# Side-chain preferences of a minibinder against an archaeal PUA domain-containing protein

The starting design is a 71-residue minibinder that rests mainly through its second strand and second helix against its target, an archaeal PUA domain-containing protein. The target sequence may represent a single domain of that protein.

Target: MRKAAAQSGELRRLSIMVDYLFGRGVSRALPKEGVRLAYSRRSGRVKLAFHGEDLIATVKPNGAFALTMYGARVLSKSPRFRDNFVEVEPDAEEFVRGGKSVFSKFVRSAGKNVYPRSEVVVVGRGRKVLGVGISVMNGKHMALFKSGVAVKVRAGLER

Starting design: MKWFKQKEKLKEEGKKGGKTLVIIAKNSKGRTLRLEFEDFDEDDDIEMIEDLIKEYGEENVKVYMKDEDEN

On the binder's second strand, Leu33, Leu35 and Phe37 cover a patch formed by target Leu55 and Thr58, while binder Glu36 lies against target Arg154. Binder Asn27, Ser28 and Arg31 make polar contacts with the acidic target pair Glu53 and Asp54. Along the second helix, binder Asp44, Glu47 and Asp51 face a basic cluster of target Arg41, Arg45 and Lys47. Binder Met48 and Leu52 meet target Leu48, and binder Glu55 reaches target Arg36 and Phe50.

All structures and outcomes here are computed, and none is measured in the laboratory. Each trial is compared with the parent sequence, meaning the best design up to that point.

## The acidic face of the second helix

In the first trial, p.Glu55Arg appears detrimental to predicted binding. The binder's glutamate forms a salt bridge with target Arg36 and leans on target Phe50. Arginine still reaches the aromatic ring, but it places a positive charge beside Arg36. Exchanging attraction for repulsion is the likely cost, and the edit is discarded.

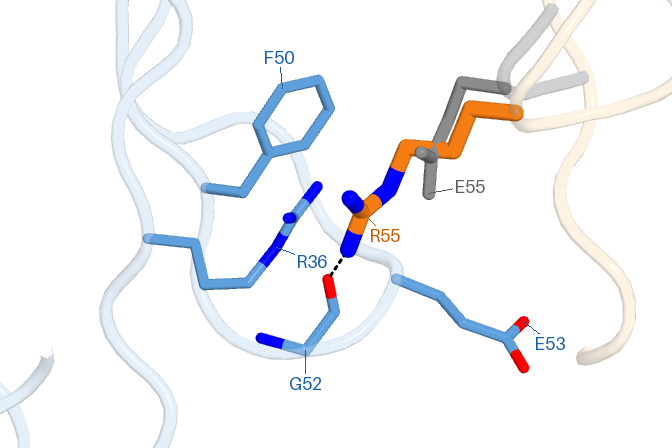
Binder edit p.Glu55Arg, with the old side chain in gray, the new one in orange, and target Arg36, Phe50, Gly52 and Glu53 in blue. Dashes in these pictures mark polar contacts in a single prediction; only those that persist from model to model count as bonds in the text.

After p.Glu55Leu, predicted affinity for the target is greatly reduced. The variant cannot be placed on the target with any certainty, so its contacts cannot be described. Leucine might seem a natural partner for target Phe50, but it cannot replace the salt bridge to target Arg36. Since even arginine fares less badly, the position may need a long side chain with a polar tip, preferably an acidic one.

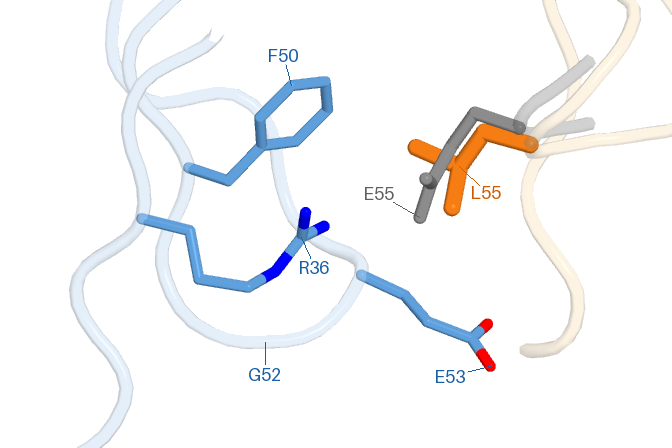
Binder edit p.Glu55Leu, shown with target Arg36, Phe50, Gly52 and Glu53.

Judged against the parent sequence, the p.Glu47Asp variant's modelled hold on the target is neither firmer nor looser. Binder Glu47 lies along target Ser40, Arg41 and Lys47, pairs with the basic side chains, and hydrogen-bonds to the Arg41 backbone. The shorter aspartate gives up that hydrogen bond and some packing, yet keeps the salt bridges to Arg41 and Lys47. Charge therefore seems to matter more than reach here, and the parent sequence retains glutamate.

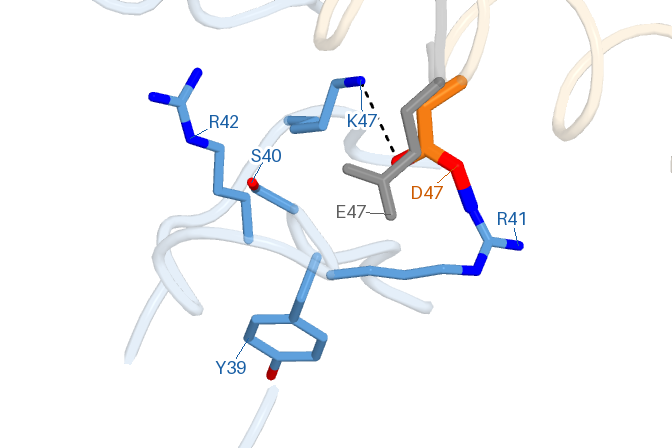
Binder edit p.Glu47Asp beside target Ser40, Arg41, Arg42 and Lys47.

## The second strand

The edit p.Glu36Asp appears harmful to binding in the prediction. Both the old and the new binder side chains rest against target Arg154. Elsewhere, binder Ser28 loses its backbone hydrogen bond to target Glu53 and binder Leu52 leaves target Leu48, while binder Asp44 gains contact with target Lys47. The local contact does not explain the decline, although the distant changes suggest that a shorter side chain shifts how the binder sits. The edit is not kept.

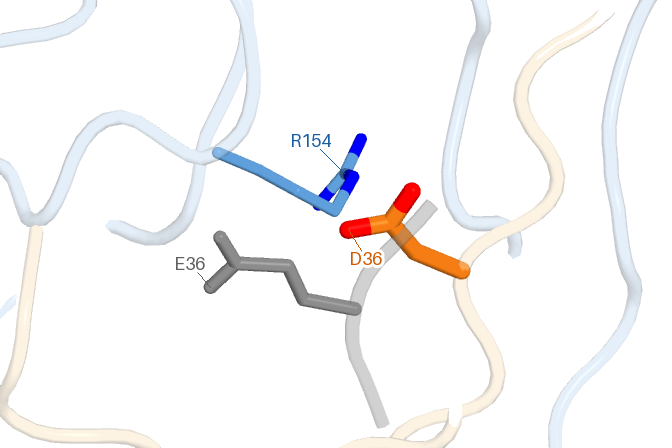
Binder edit p.Glu36Asp beside target Arg154.

With p.Leu33Phe, computed affinity for the target is improved. Binder Leu33 contacts target Leu55, whereas phenylalanine spans both Leu55 and target Thr68. Binder Tyr56 also settles against target Phe50. The broader ring plausibly covers nonpolar surface that leucine leaves exposed, extending the strand's hydrophobic footprint. This edit enters the parent sequence.

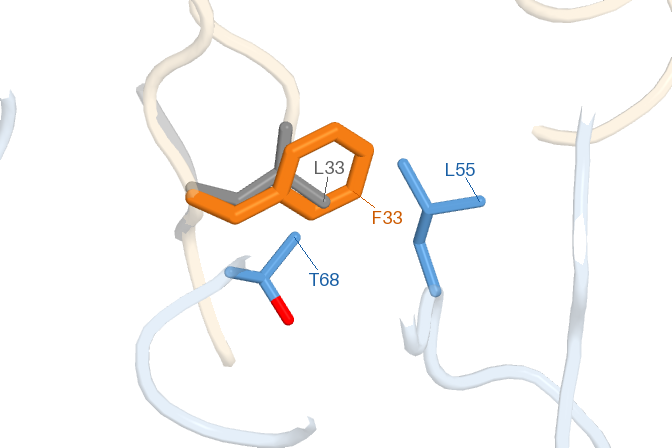
Binder edit p.Leu33Phe with target Leu55 and Thr68.

Relative to this new parent sequence, the p.Glu36Gln variant is predicted to hold the target about as firmly. Glutamine lies against target Arg154 just as glutamate does, with similar length but no charge. Read alongside the aspartate trial, this suggests that reach matters more than charge at binder position 36, the reverse of position 47. Glutamate stays.

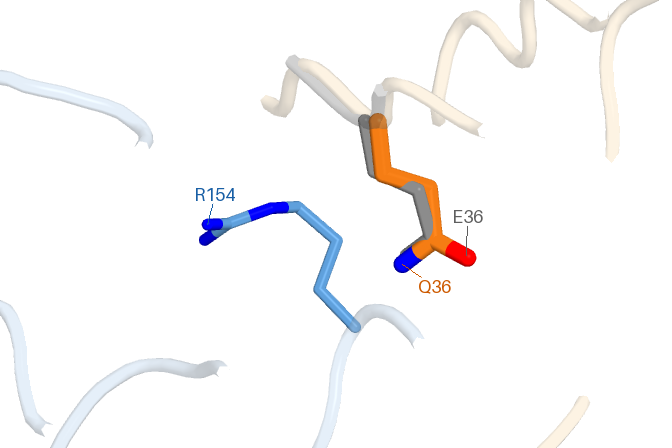
Binder edit p.Glu36Gln beside target Arg154.

## The start of the second helix and the binder's loops

In the next trial, p.Glu47Tyr appears severely detrimental to modelled binding. Tyrosine still touches target Arg41, but the salt bridges to target Arg41 and Lys47 disappear, as does the hydrogen bond to the Arg41 backbone. The neighbouring contacts also rearrange. Binder Asp44 exchanges target Arg45 for Ser40, binder Asp45 pairs with target Lys47, and binder Asp43 and Leu52 lose target Arg42 and Leu48, respectively. Because aspartate is tolerated here, the missing carboxylate is a likely cause, perhaps compounded by the ring's bulk. The edit is dropped.

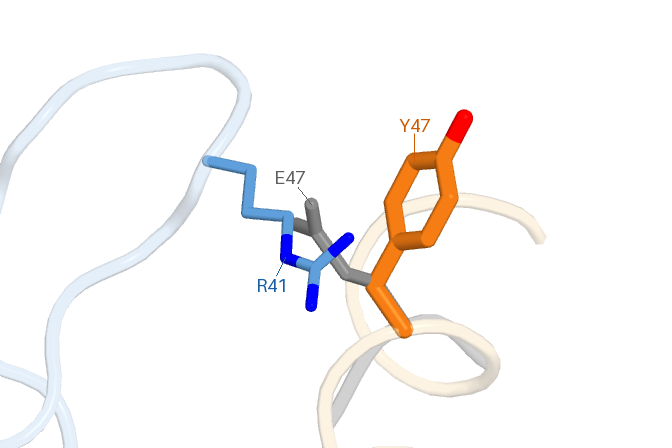
Binder edit p.Glu47Tyr near target Arg41, with the old binder superimposed on the new pose.

Expected affinity after p.Gly17Pro is essentially unchanged. Neither residue makes a lasting contact with the target from this binder loop, although binder Asp43 loses its contact with target Arg42 in the variant. Proline restricts the backbone far more than glycine does, but any stiffening brings no evident benefit, and glycine remains.

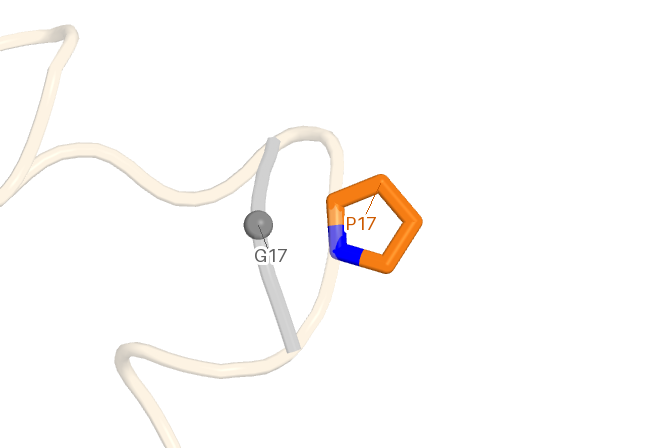
Binder edit p.Gly17Pro, with no target residue near enough to be drawn.

Compared with the parent sequence, the p.Glu38Gln variant's computed grip is neither tighter nor looser. Binder Glu38, in the loop after the second strand, forms a salt bridge with target Lys152, which the neutral glutamine only grazes. The ion pair seems to contribute little, as is common where water competes for charged groups. The edit is not carried forward.

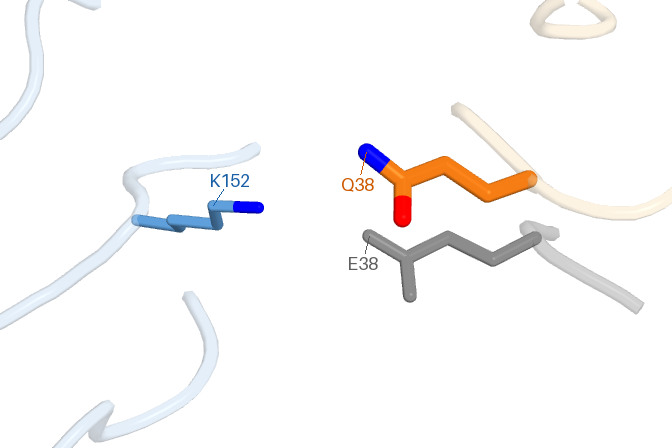
Binder edit p.Glu38Gln beside target Lys152.

The charge reversal p.Asp44Lys appears inconsequential for predicted binding. In the parent sequence, binder Asp44 pairs with target Arg45 and makes a backbone hydrogen bond with target Lys47. Lysine loses these and lies against target Pro61 instead. Its flexible chain may steer the charge away from the basic cluster while offering some nonpolar contact in compensation. Aspartate is retained.

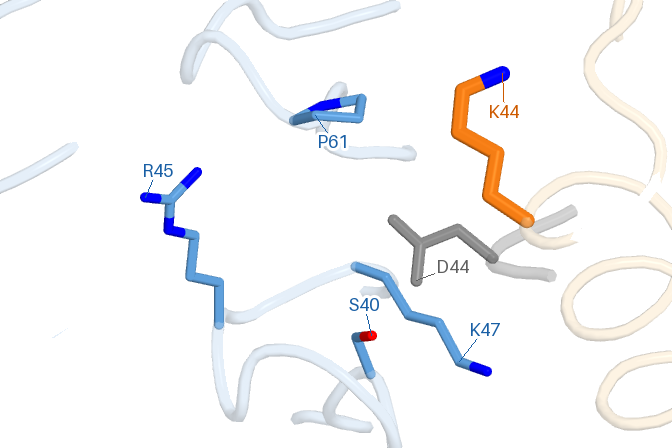
Binder edit p.Asp44Lys among target Ser40, Arg45, Lys47 and Pro61.

## The middle of the interface and its flanks

Following p.Met48Ile, modelled affinity for the target is improved. Binder Met48 extends from the second helix to target Leu48 and Thr58, whereas isoleucine sits against target Lys47. Around it, target Lys60 gains packing from binder Phe37 and a salt bridge from binder Asp45, and binder Leu52 moves from target Leu48 to Phe50. The shorter, branched side chain may let the helix seat differently, so that the benefit comes through its neighbours. The edit joins p.Leu33Phe in the parent sequence.

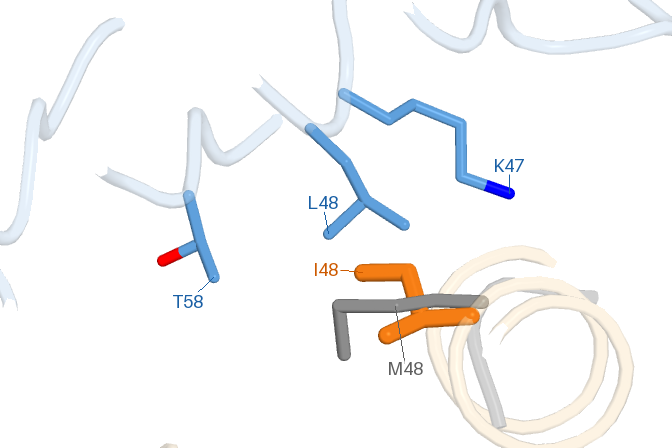
Binder edit p.Met48Ile with target Lys47, Leu48 and Thr58.

Judged against the updated parent sequence, the p.Ser28Lys variant's predicted hold is much the same. From its loop, binder Ser28 engages target Glu53 through both backbone and side-chain hydrogen bonding. Lysine keeps the backbone bond and rests along Glu53 without forming a salt bridge, while binder Leu52 loses contact with target Phe50. The preserved backbone interaction may explain the tolerance, and serine stays.

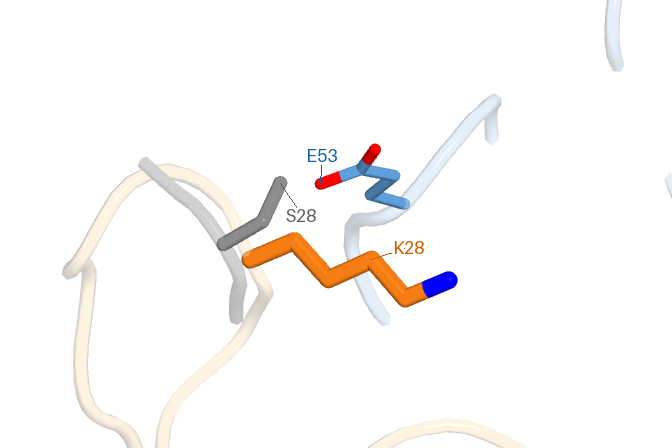
Binder edit p.Ser28Lys beside target Glu53.

The edit p.Lys54Glu appears to make little difference to computed binding. Although binder position 54 lies on the second helix next to Glu55, neither lysine nor glutamate engages the target consistently. Extra negative charge seems to offer nothing without a partner, and the edit is set aside.

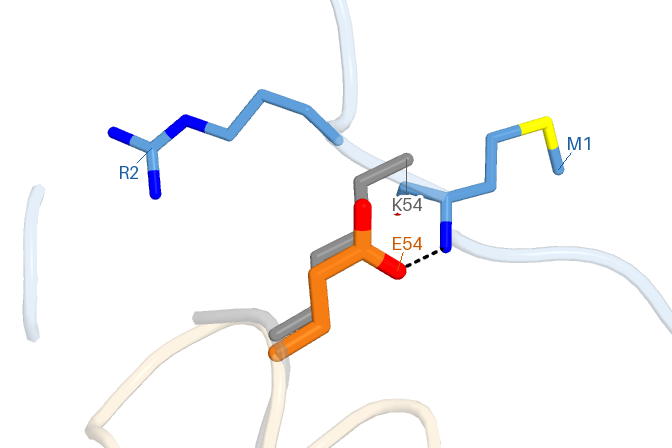
Binder edit p.Lys54Glu, shown with target Met1 and Arg2.

## The ends of the second helix and the preceding loop

After p.Asp44Tyr, predicted affinity for the target is about the same. Binder Asp44 now pairs with target Arg45 and touches target Pro61. Tyrosine forgoes the salt bridge, spreads across target Lys47, Val59, Lys60 and Pro61, and hydrogen-bonds to the Val59 backbone. The wider contact may simply offset the lost ion pair. With aspartate, lysine and tyrosine all faring alike, the position looks permissive, and the parent sequence is left as it is.

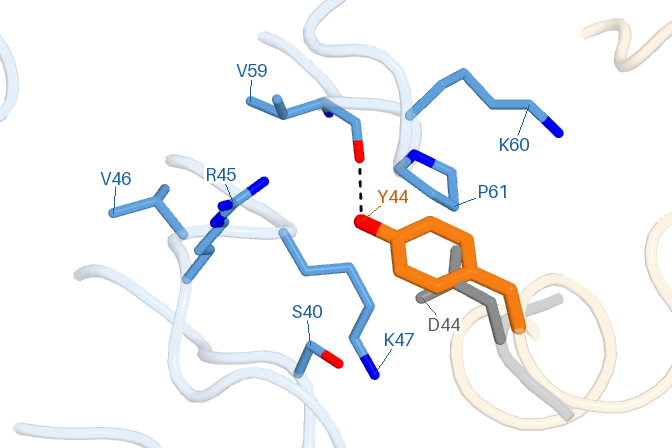
Binder edit p.Asp44Tyr among target Arg45, Lys47, Val59, Lys60 and Pro61.

Set against the parent sequence, the p.Glu55Thr variant's modelled hold on the target is much looser. Threonine keeps neither the salt bridge to target Arg36 nor the packing against target Phe50, and binder Leu52 also loses Phe50. A new hydrogen bond from binder Asn27 to the backbone of target Glu53 does not make up the difference. Like leucine, threonine is uncharged and shorter than glutamate, which supports the inference that both length and charge count here. Glutamate is kept.

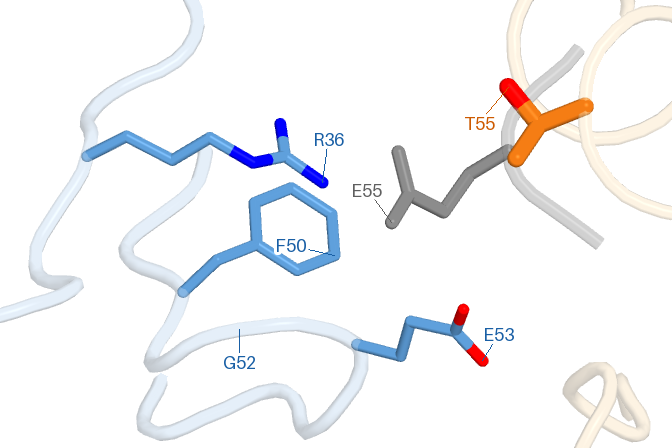
Binder edit p.Glu55Thr with target Arg36, Phe50, Gly52 and Glu53.

In the loop before the helix, p.Glu38Asp appears neutral for expected binding. Aspartate preserves the charge but only brushes target Lys152, with which binder Glu38 forms a salt bridge. As in the glutamine trial, that pairing seems dispensable. The edit is not adopted.

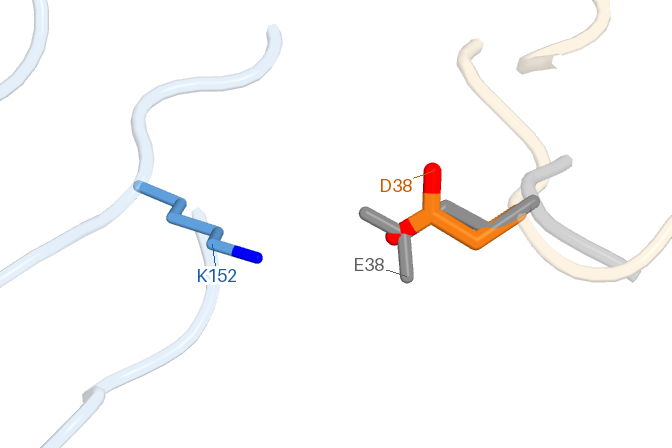
Binder edit p.Glu38Asp beside target Lys152.

With p.Asp41Glu, computed affinity is effectively unchanged. Binder Asp41 scarcely reaches target Pro61, and the additional methylene group of glutamate brings the side chain against the proline ring. This contact is presumably too minor to matter, and aspartate remains.

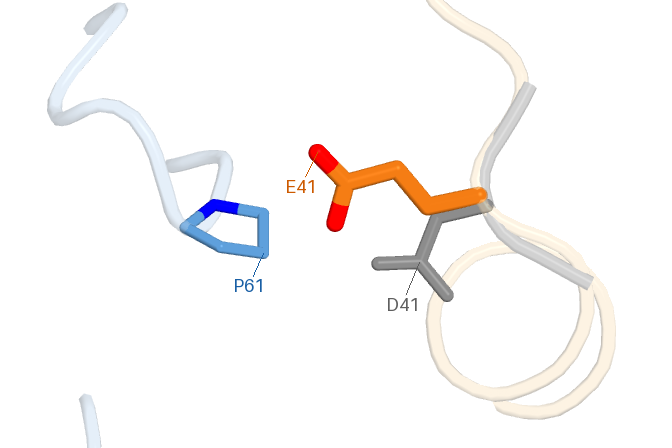
Binder edit p.Asp41Glu beside target Pro61.

## The interface as a whole

The best design overall is p.Leu33Phe+p.Met48Ile. It is predicted to bind far better than the starting design, and its interface is modelled with confidence.

Final design: MKWFKQKEKLKEEGKKGGKTLVIIAKNSKGRTFRLEFEDFDEDDDIEIIEDLIKEYGEENVKVYMKDEDEN

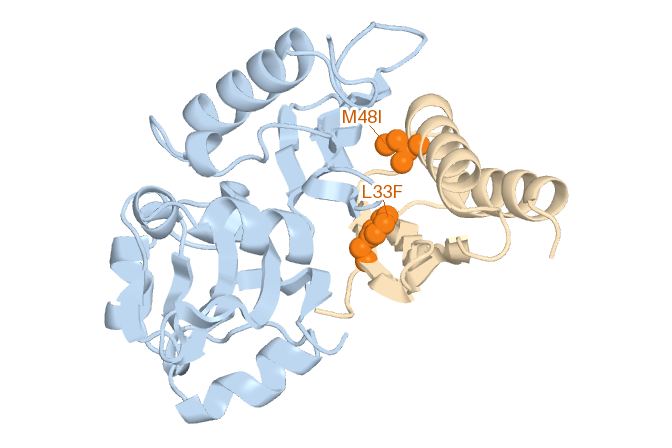
The whole final complex, with the target in pale blue, the binder in pale orange, and the side chains changed by p.Leu33Phe+p.Met48Ile as orange spheres.

The predictions favor a binder that combines a hydrophobic strand with a helix bearing well-placed acids. On the strand, binder Phe33, Leu35 and Phe37 cover target Leu55, Thr58, Lys60 and Thr68, with phenylalanine preferred to leucine at position 33. Binder position 36 does best with the length of glutamate or glutamine against target Arg154. On the helix, isoleucine is preferred to methionine at binder position 48. Binder position 47 calls for a carboxylate, from glutamate or aspartate, facing target Arg41 and Lys47, while binder position 55 calls for glutamate, which meets both target Arg36 and Phe50.

Binder positions 17, 28, 38, 41, 44 and 54 accept the replacements tried without clear predicted gain or loss, even where a salt bridge is given up. The changes to avoid in the binder, according to the predictions, are shortening position 36 to aspartate, putting a bulky neutral ring at position 47, and replacing Glu55 with a positive residue or, worse, a shorter uncharged one.